Shaping an antibody Fv against an ArsR family regulator

The starting design is an antibody Fv, made of a VH and a VL chain, that sits across helices, strands and a loop of a bacterial transcriptional regulator of the ArsR family. Every structure and outcome here reflects a computed view of the interface, not a laboratory measurement.

Target sequence: METQDVVRALSALAHESRLTLFRLLVARGPSGMAAGDIAKAIGVGPTAMSFHLKELDRAGLLRSWRDGRYIRYAVQVEGVRALLTYLTEDCCGGHPELCGEGWQPDRNLECVCEGEERHD

Starting design: VH: QVQLQQSGPRLVRPSQTLSLTCAISGDSISNEDYVWSWIRQSPSRGLEWLGRTYGFEGTSNDYAVSVKSRITVNPDTSRNQFTLQLNSVTPEDTALYYCARGDYRDGADTFDYWGQGTLVTVSS VL: QSALTQPASVSGSPGQSITISCTGTSSDVGNDRVYSWYQQHPDKAPKVLLYDDSERASGVSSRFSGSKSGNTASLTISGLQAEDQADYHCSSDLNIYTTVFGGGTKLTVL

Residues are numbered sequentially along each chain, not by an antibody scheme. Binder residues carry VH or VL, and the others belong to the target.

VH mainly covers the helical part of the site. VH E32 rests on A48, VH Y54 lies against F51 and K54, and VH D62 forms salt bridges with K54 and R58. VL reaches the strands and loop, where VL D93 pairs with R66 and VL I96 meets S64 and I71, while VL Y97 touches K54 and hydrogen bonds to D57. Each variant is compared with the baseline, the best design so far.

The variant VH Y54D underperforms the starting design in silico. The tyrosine in CDR-H2 covers F51 and K54, and with aspartate there the Fv has no reliably predicted placement. A short carboxylate probably cannot replace the ring's broad surface, even beside a lysine.

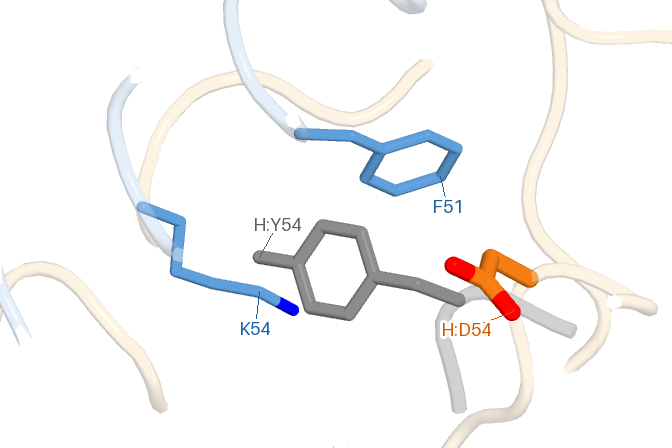
VH Y54D is shown beside target F51 and K54, with the old side chain gray, the new one orange and the target's residues blue. Only one of the repeated predictions is pictured each time, with dashes for its possible hydrogen bonds; some don't hold up in repeat predictions, and the text doesn't count them.

VL I96Y, in CDR-L3, is a poorer predicted binder. Isoleucine fits against S64 and I71, whereas the tyrosine variant's position on the target is uncertain. The site may suit a compact, branched side chain better than a long aromatic one.

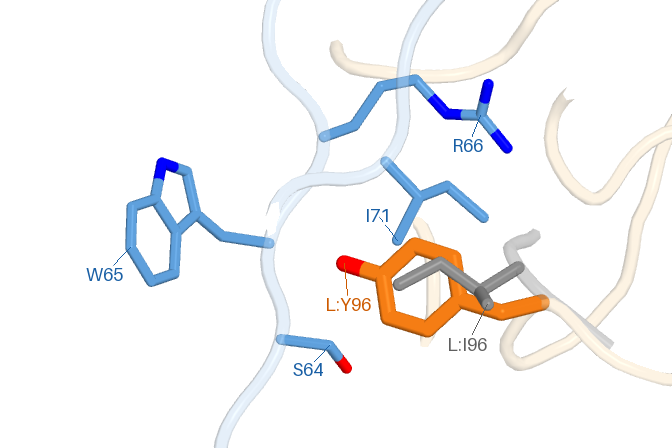
VL I96Y is shown with target S64, W65, R66 and I71.

VL V34P, in CDR-L1, is favored by the calculation and becomes the baseline. Valine leans on R69, which proline only grazes. Elsewhere, VH D106 gains a hydrogen bond to the I71 backbone and the VL D28 backbone gains one to R66, although VL R33 comes near the like charge of R66. Proline restricts the backbone, so the benefit may come from the shape of the loop.

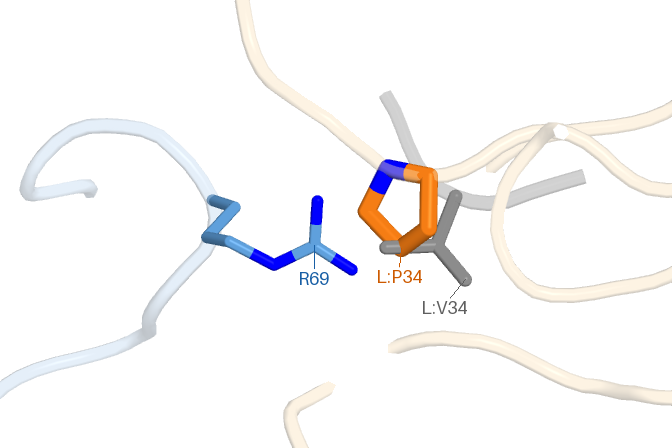
VL V34P appears next to target R69.

VL D53Y, in CDR-L2, comes out about level with the baseline and is not kept. The aspartate's salt bridge to R69 gives way to a glancing contact. The hydrogen bonds that came with the proline disappear, but VH D103 now bonds to T47 and the VH D106 backbone to R66, so losses and gains may cancel.

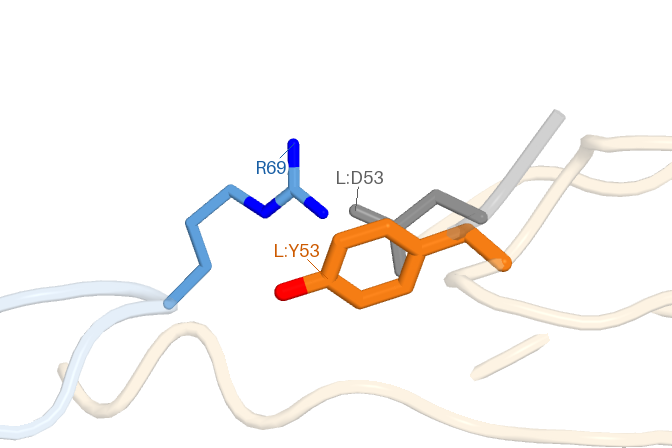
VL D53Y is drawn with target R69.

The calculation strongly disfavors VL Y97K. This CDR-L3 tyrosine lies against K54 and hydrogen bonds to D57 and Y73, and the lysine variant yields no dependable arrangement of the complex. Lysine removes both ring and hydroxyl and would bring a positive charge near K54, any of which could contribute.

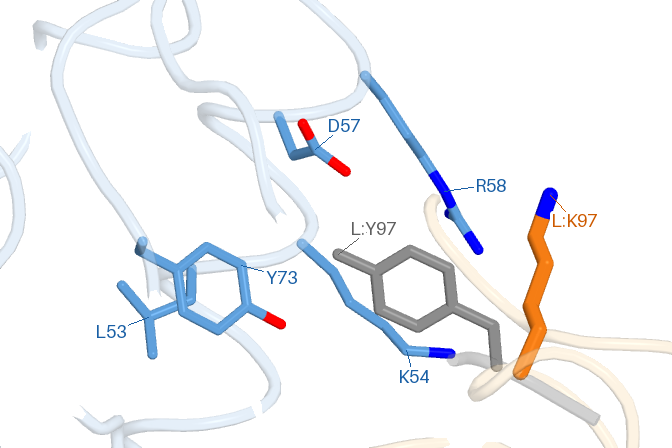
VL Y97K is shown among target L53, K54, D57, R58 and Y73.

VH E32L, in CDR-H1, outperforms the baseline in silico and is carried forward. Leucine keeps the glutamate's packing and backbone hydrogen bond with A48 and also reaches F51, a nonpolar patch that plausibly prefers a hydrocarbon to a charge. Other contacts shift too. VH T59 meets E55, the VH Y104 backbone bonds to S50, and VH D106 exchanges Y70 and I71 for a hydrogen bond to the G36 backbone.

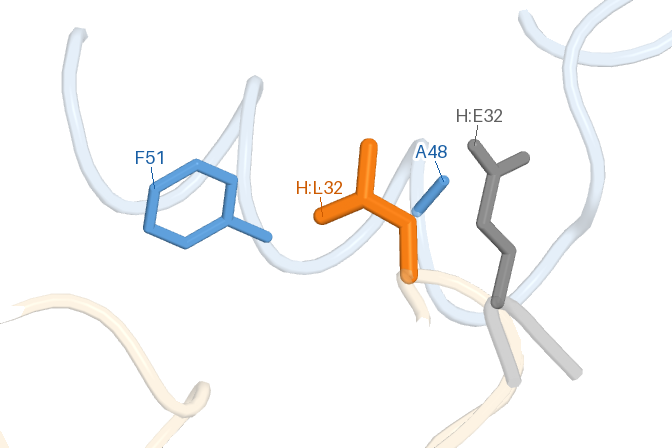
VH E32L appears with target A48 and F51.

With VH R105Q, in CDR-H3, the design is a poorer predicted binder. Both side chains rest on P46, so the local contact does not explain the result. VH Y54 and VH D62 lose their packing against K54, and VH T59 leaves E55, suggesting that the arginine helps seat VH as a whole.

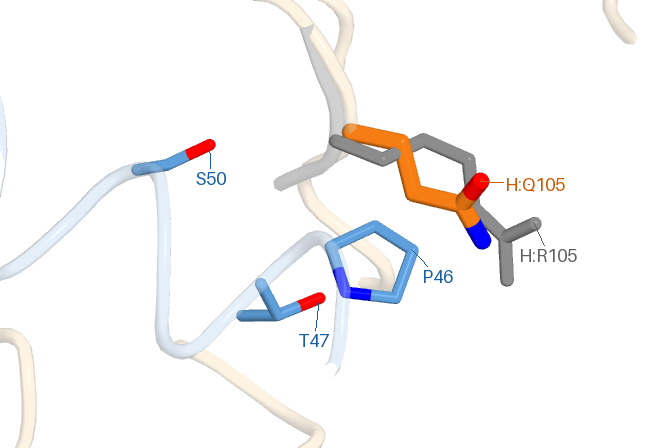
VH R105Q is drawn beside target P46, T47 and S50.

VL D53W underperforms in silico. Tryptophan gives up the salt bridge and only brushes R69, while VH D103 gains a hydrogen bond to T47 and VL R33 settles against R69. Tyrosine loses the same bridge at no clear cost on an earlier baseline, so the larger ring or the changed background may account for the difference.

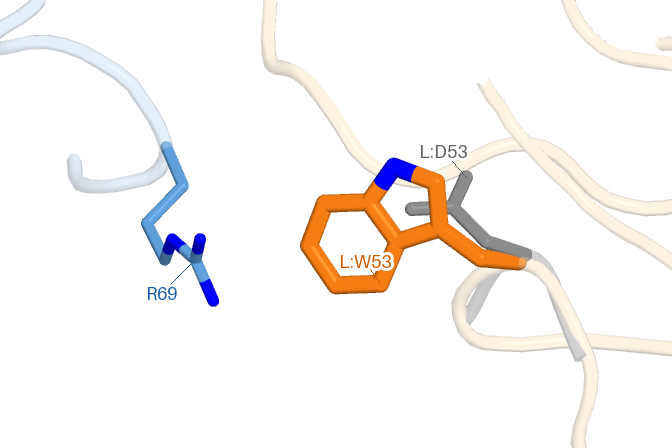
VL D53W is shown beside target R69.

VH D103L, in CDR-H3, is a far poorer predicted binder. Neither side chain makes more than slight contact with T47, yet VH T59 parts from E55 and the VH Y104 backbone loses its bond to S50. The direct contacts do not account for so large a drop. The aspartate may support the loop's conformation.

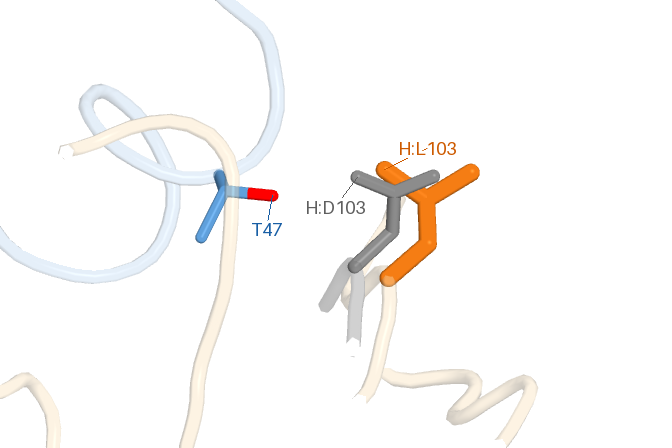
VH D103L appears alongside target T47.

VL R33Y, in CDR-L1, underperforms by a wide margin in silico. Despite the nearby like charge, the arginine lies along R66, touches I71 and hydrogen bonds to the R69 backbone. With tyrosine, the complex cannot be modelled with confidence. A rigid ring may be unable to follow the path of the flexible arginine.

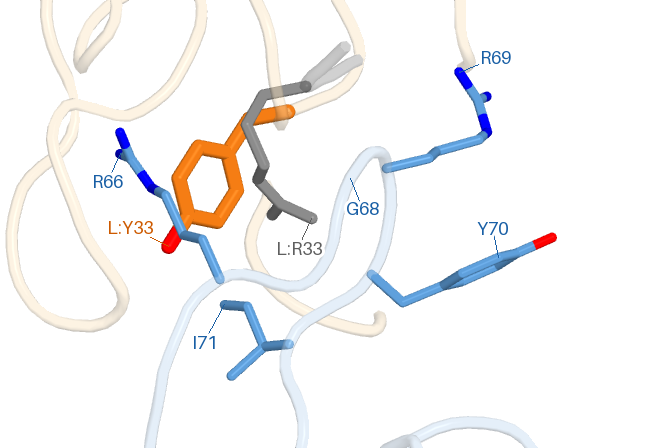
VL R33Y, laid onto the earlier design's pose, is shown with target R66, G68, R69, Y70 and I71.

The edit VL Y97F is disfavored by the calculation. Phenylalanine still lies against K54 but loses the packing with D57 and the hydrogen bonds to D57 and Y73. Because only the hydroxyl is removed, the comparison suggests that this polar group contributes something the ring alone cannot.

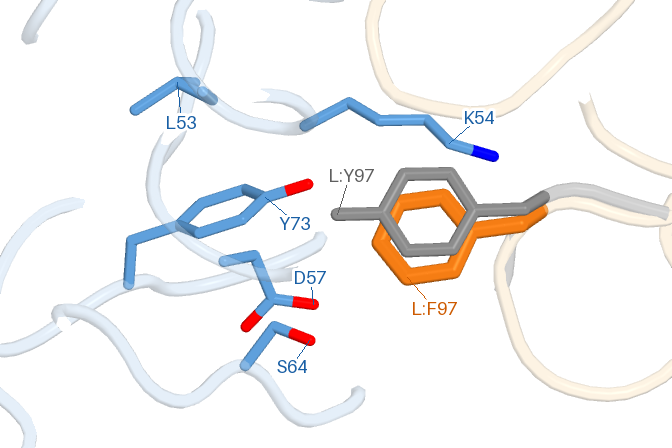
VL Y97F is drawn among target L53, K54, D57, S64 and Y73.

VL R33P gives a poorer predicted binder. Proline stays against R66 but gives up I71 and the bond to the R69 backbone, and VL D28 no longer bonds to R66. New backbone hydrogen bonds from VL G30 and VL D32 to G68 apparently do not compensate. A proline favored at one position can thus be disfavored at the next.

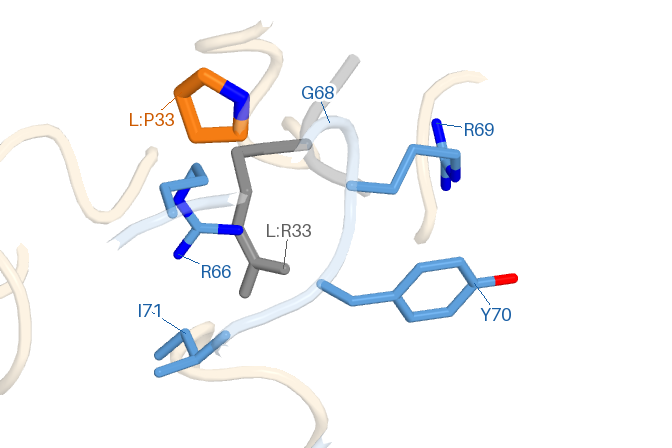
VL R33P appears with target R66, G68, R69, Y70 and I71.

VH S60D, in CDR-H2, makes little difference to the prediction, and the baseline stands. Serine here touches R58, whereas aspartate forms a salt bridge with R8 and a backbone hydrogen bond to K54. The new ion pair may only repay the cost of stripping water from its charges.

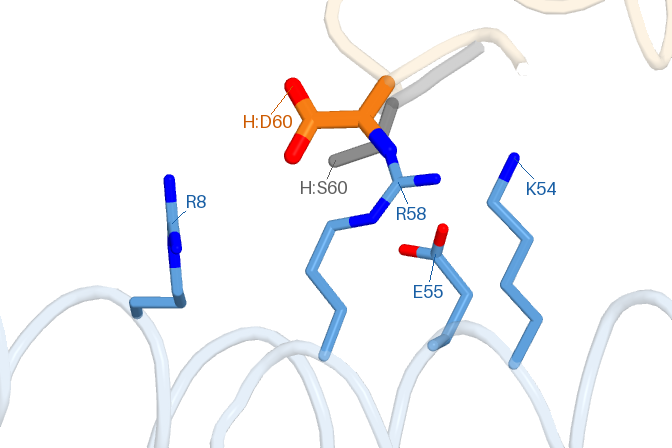
VH S60D is shown with target R8, K54, E55 and R58.

The calculation is largely indifferent to VL D28N, in CDR-L1, so the aspartate stays. Both residues hydrogen bond to R66 through the backbone, which probably explains why removing the side chain's charge matters little.

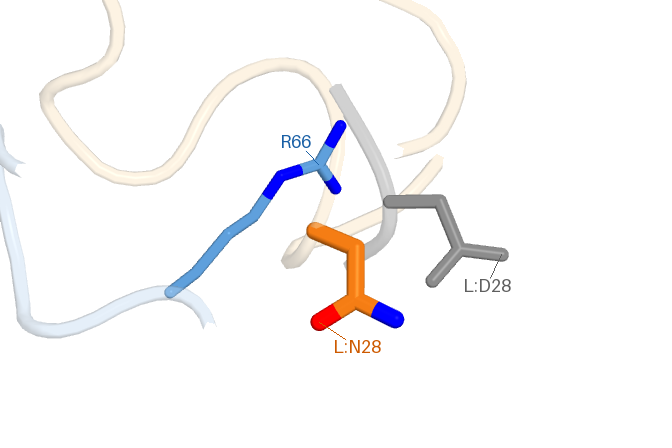
VL D28N is drawn next to target R66.

VH Y104D, in CDR-H3, is a better predicted binder and becomes the baseline. Aspartate retains the tyrosine's packing against S50 and its backbone hydrogen bonds to T47 and S50, and adds a salt bridge with K54. VH Y54 switches from packing against K54 to hydrogen bonding with it, and also meets T47. These gains seem to outweigh the departure of VH L32 from A48 and the approach of positive VH R52 to K54.

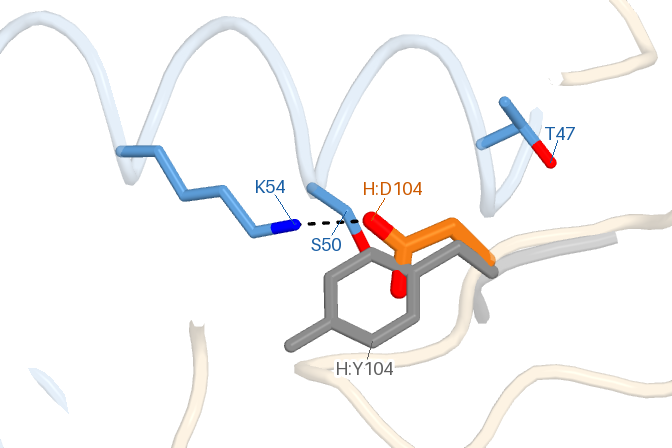
VH Y104D appears beside target T47, S50 and K54.

VL R33D is heavily disfavored by the calculation. Aspartate turns the like-charge pairing with R66 into a salt bridge, but loses I71 and the R69 backbone, while VH D104 and VH D106 lose their backbone bonds to S50. Taken with the tyrosine and proline variants, this suggests that arginine's reach and hydrogen bonding matter more than matching the nearest charge.

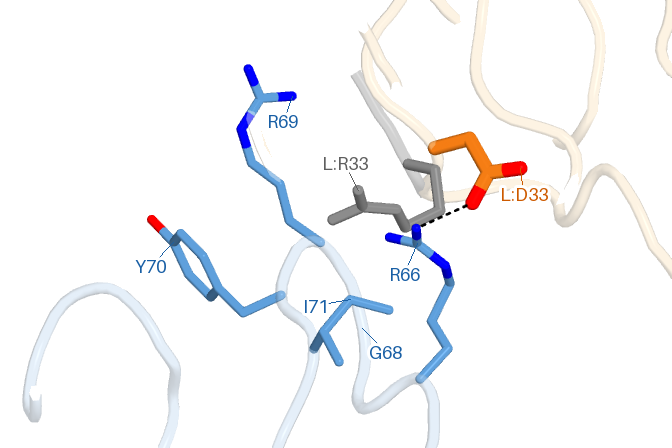
VL R33D is shown among target R66, G68, R69, Y70 and I71.

VL I96Y, now made on the current baseline, greatly underperforms in silico. Isoleucine here contacts D57, I71 and Y73, with a backbone hydrogen bond to K54. Tyrosine meets only S64 and I71, and neighboring VL Y97 loses its bond to the R58 backbone. A decline on both backgrounds points to a poor fit for the larger ring.

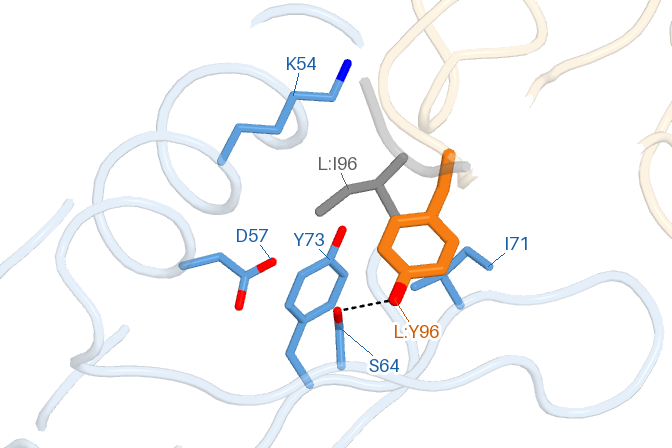
VL I96Y is drawn with target K54, D57, S64, I71 and Y73.

The best design overall combines VL V34P, VH E32L and VH Y104D. It is a far better predicted binder than the start, and its interface is modelled with confidence.

Final design: VH: QVQLQQSGPRLVRPSQTLSLTCAISGDSISNLDYVWSWIRQSPSRGLEWLGRTYGFEGTSNDYAVSVKSRITVNPDTSRNQFTLQLNSVTPEDTALYYCARGDDRDGADTFDYWGQGTLVTVSS VL: QSALTQPASVSGSPGQSITISCTGTSSDVGNDRPYSWYQQHPDKAPKVLLYDDSERASGVSSRFSGSKSGNTASLTISGLQAEDQADYHCSSDLNIYTTVFGGGTKLTVL

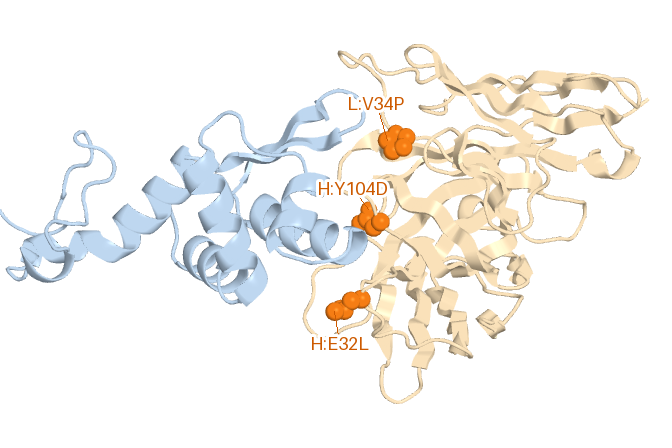
The whole final complex is shown with the target pale blue, the binder pale orange and the side chains that differ from the start as orange spheres.

On the helical part of this target, the predictions favor acidic side chains facing the basic residues, with VH D104 at K54 and VH D62 at K54 and R58. They also favor the aromatic VH Y54 over F51. Leucine is preferred to glutamate at VH 32, although its A48 contacts do not persist in the final model. In CDR-H3, VH D103 and VH R105 are worth keeping despite their modest direct contacts.

In VL, the predictions favor a long arginine at 33 to reach I71 and the R69 backbone, proline at 34, a compact isoleucine at 96, and tyrosine at 97 with its hydroxyl available to D57. VH 60 tolerates aspartate, VL 28 asparagine and VL 53 tyrosine, all without clear gain. The predictions argue against tryptophan at VL 53, tyrosine at VL 96, replacing the VH 54 or VL 97 ring with a charged side chain, and trading the contacts of VL R33 for a salt bridge.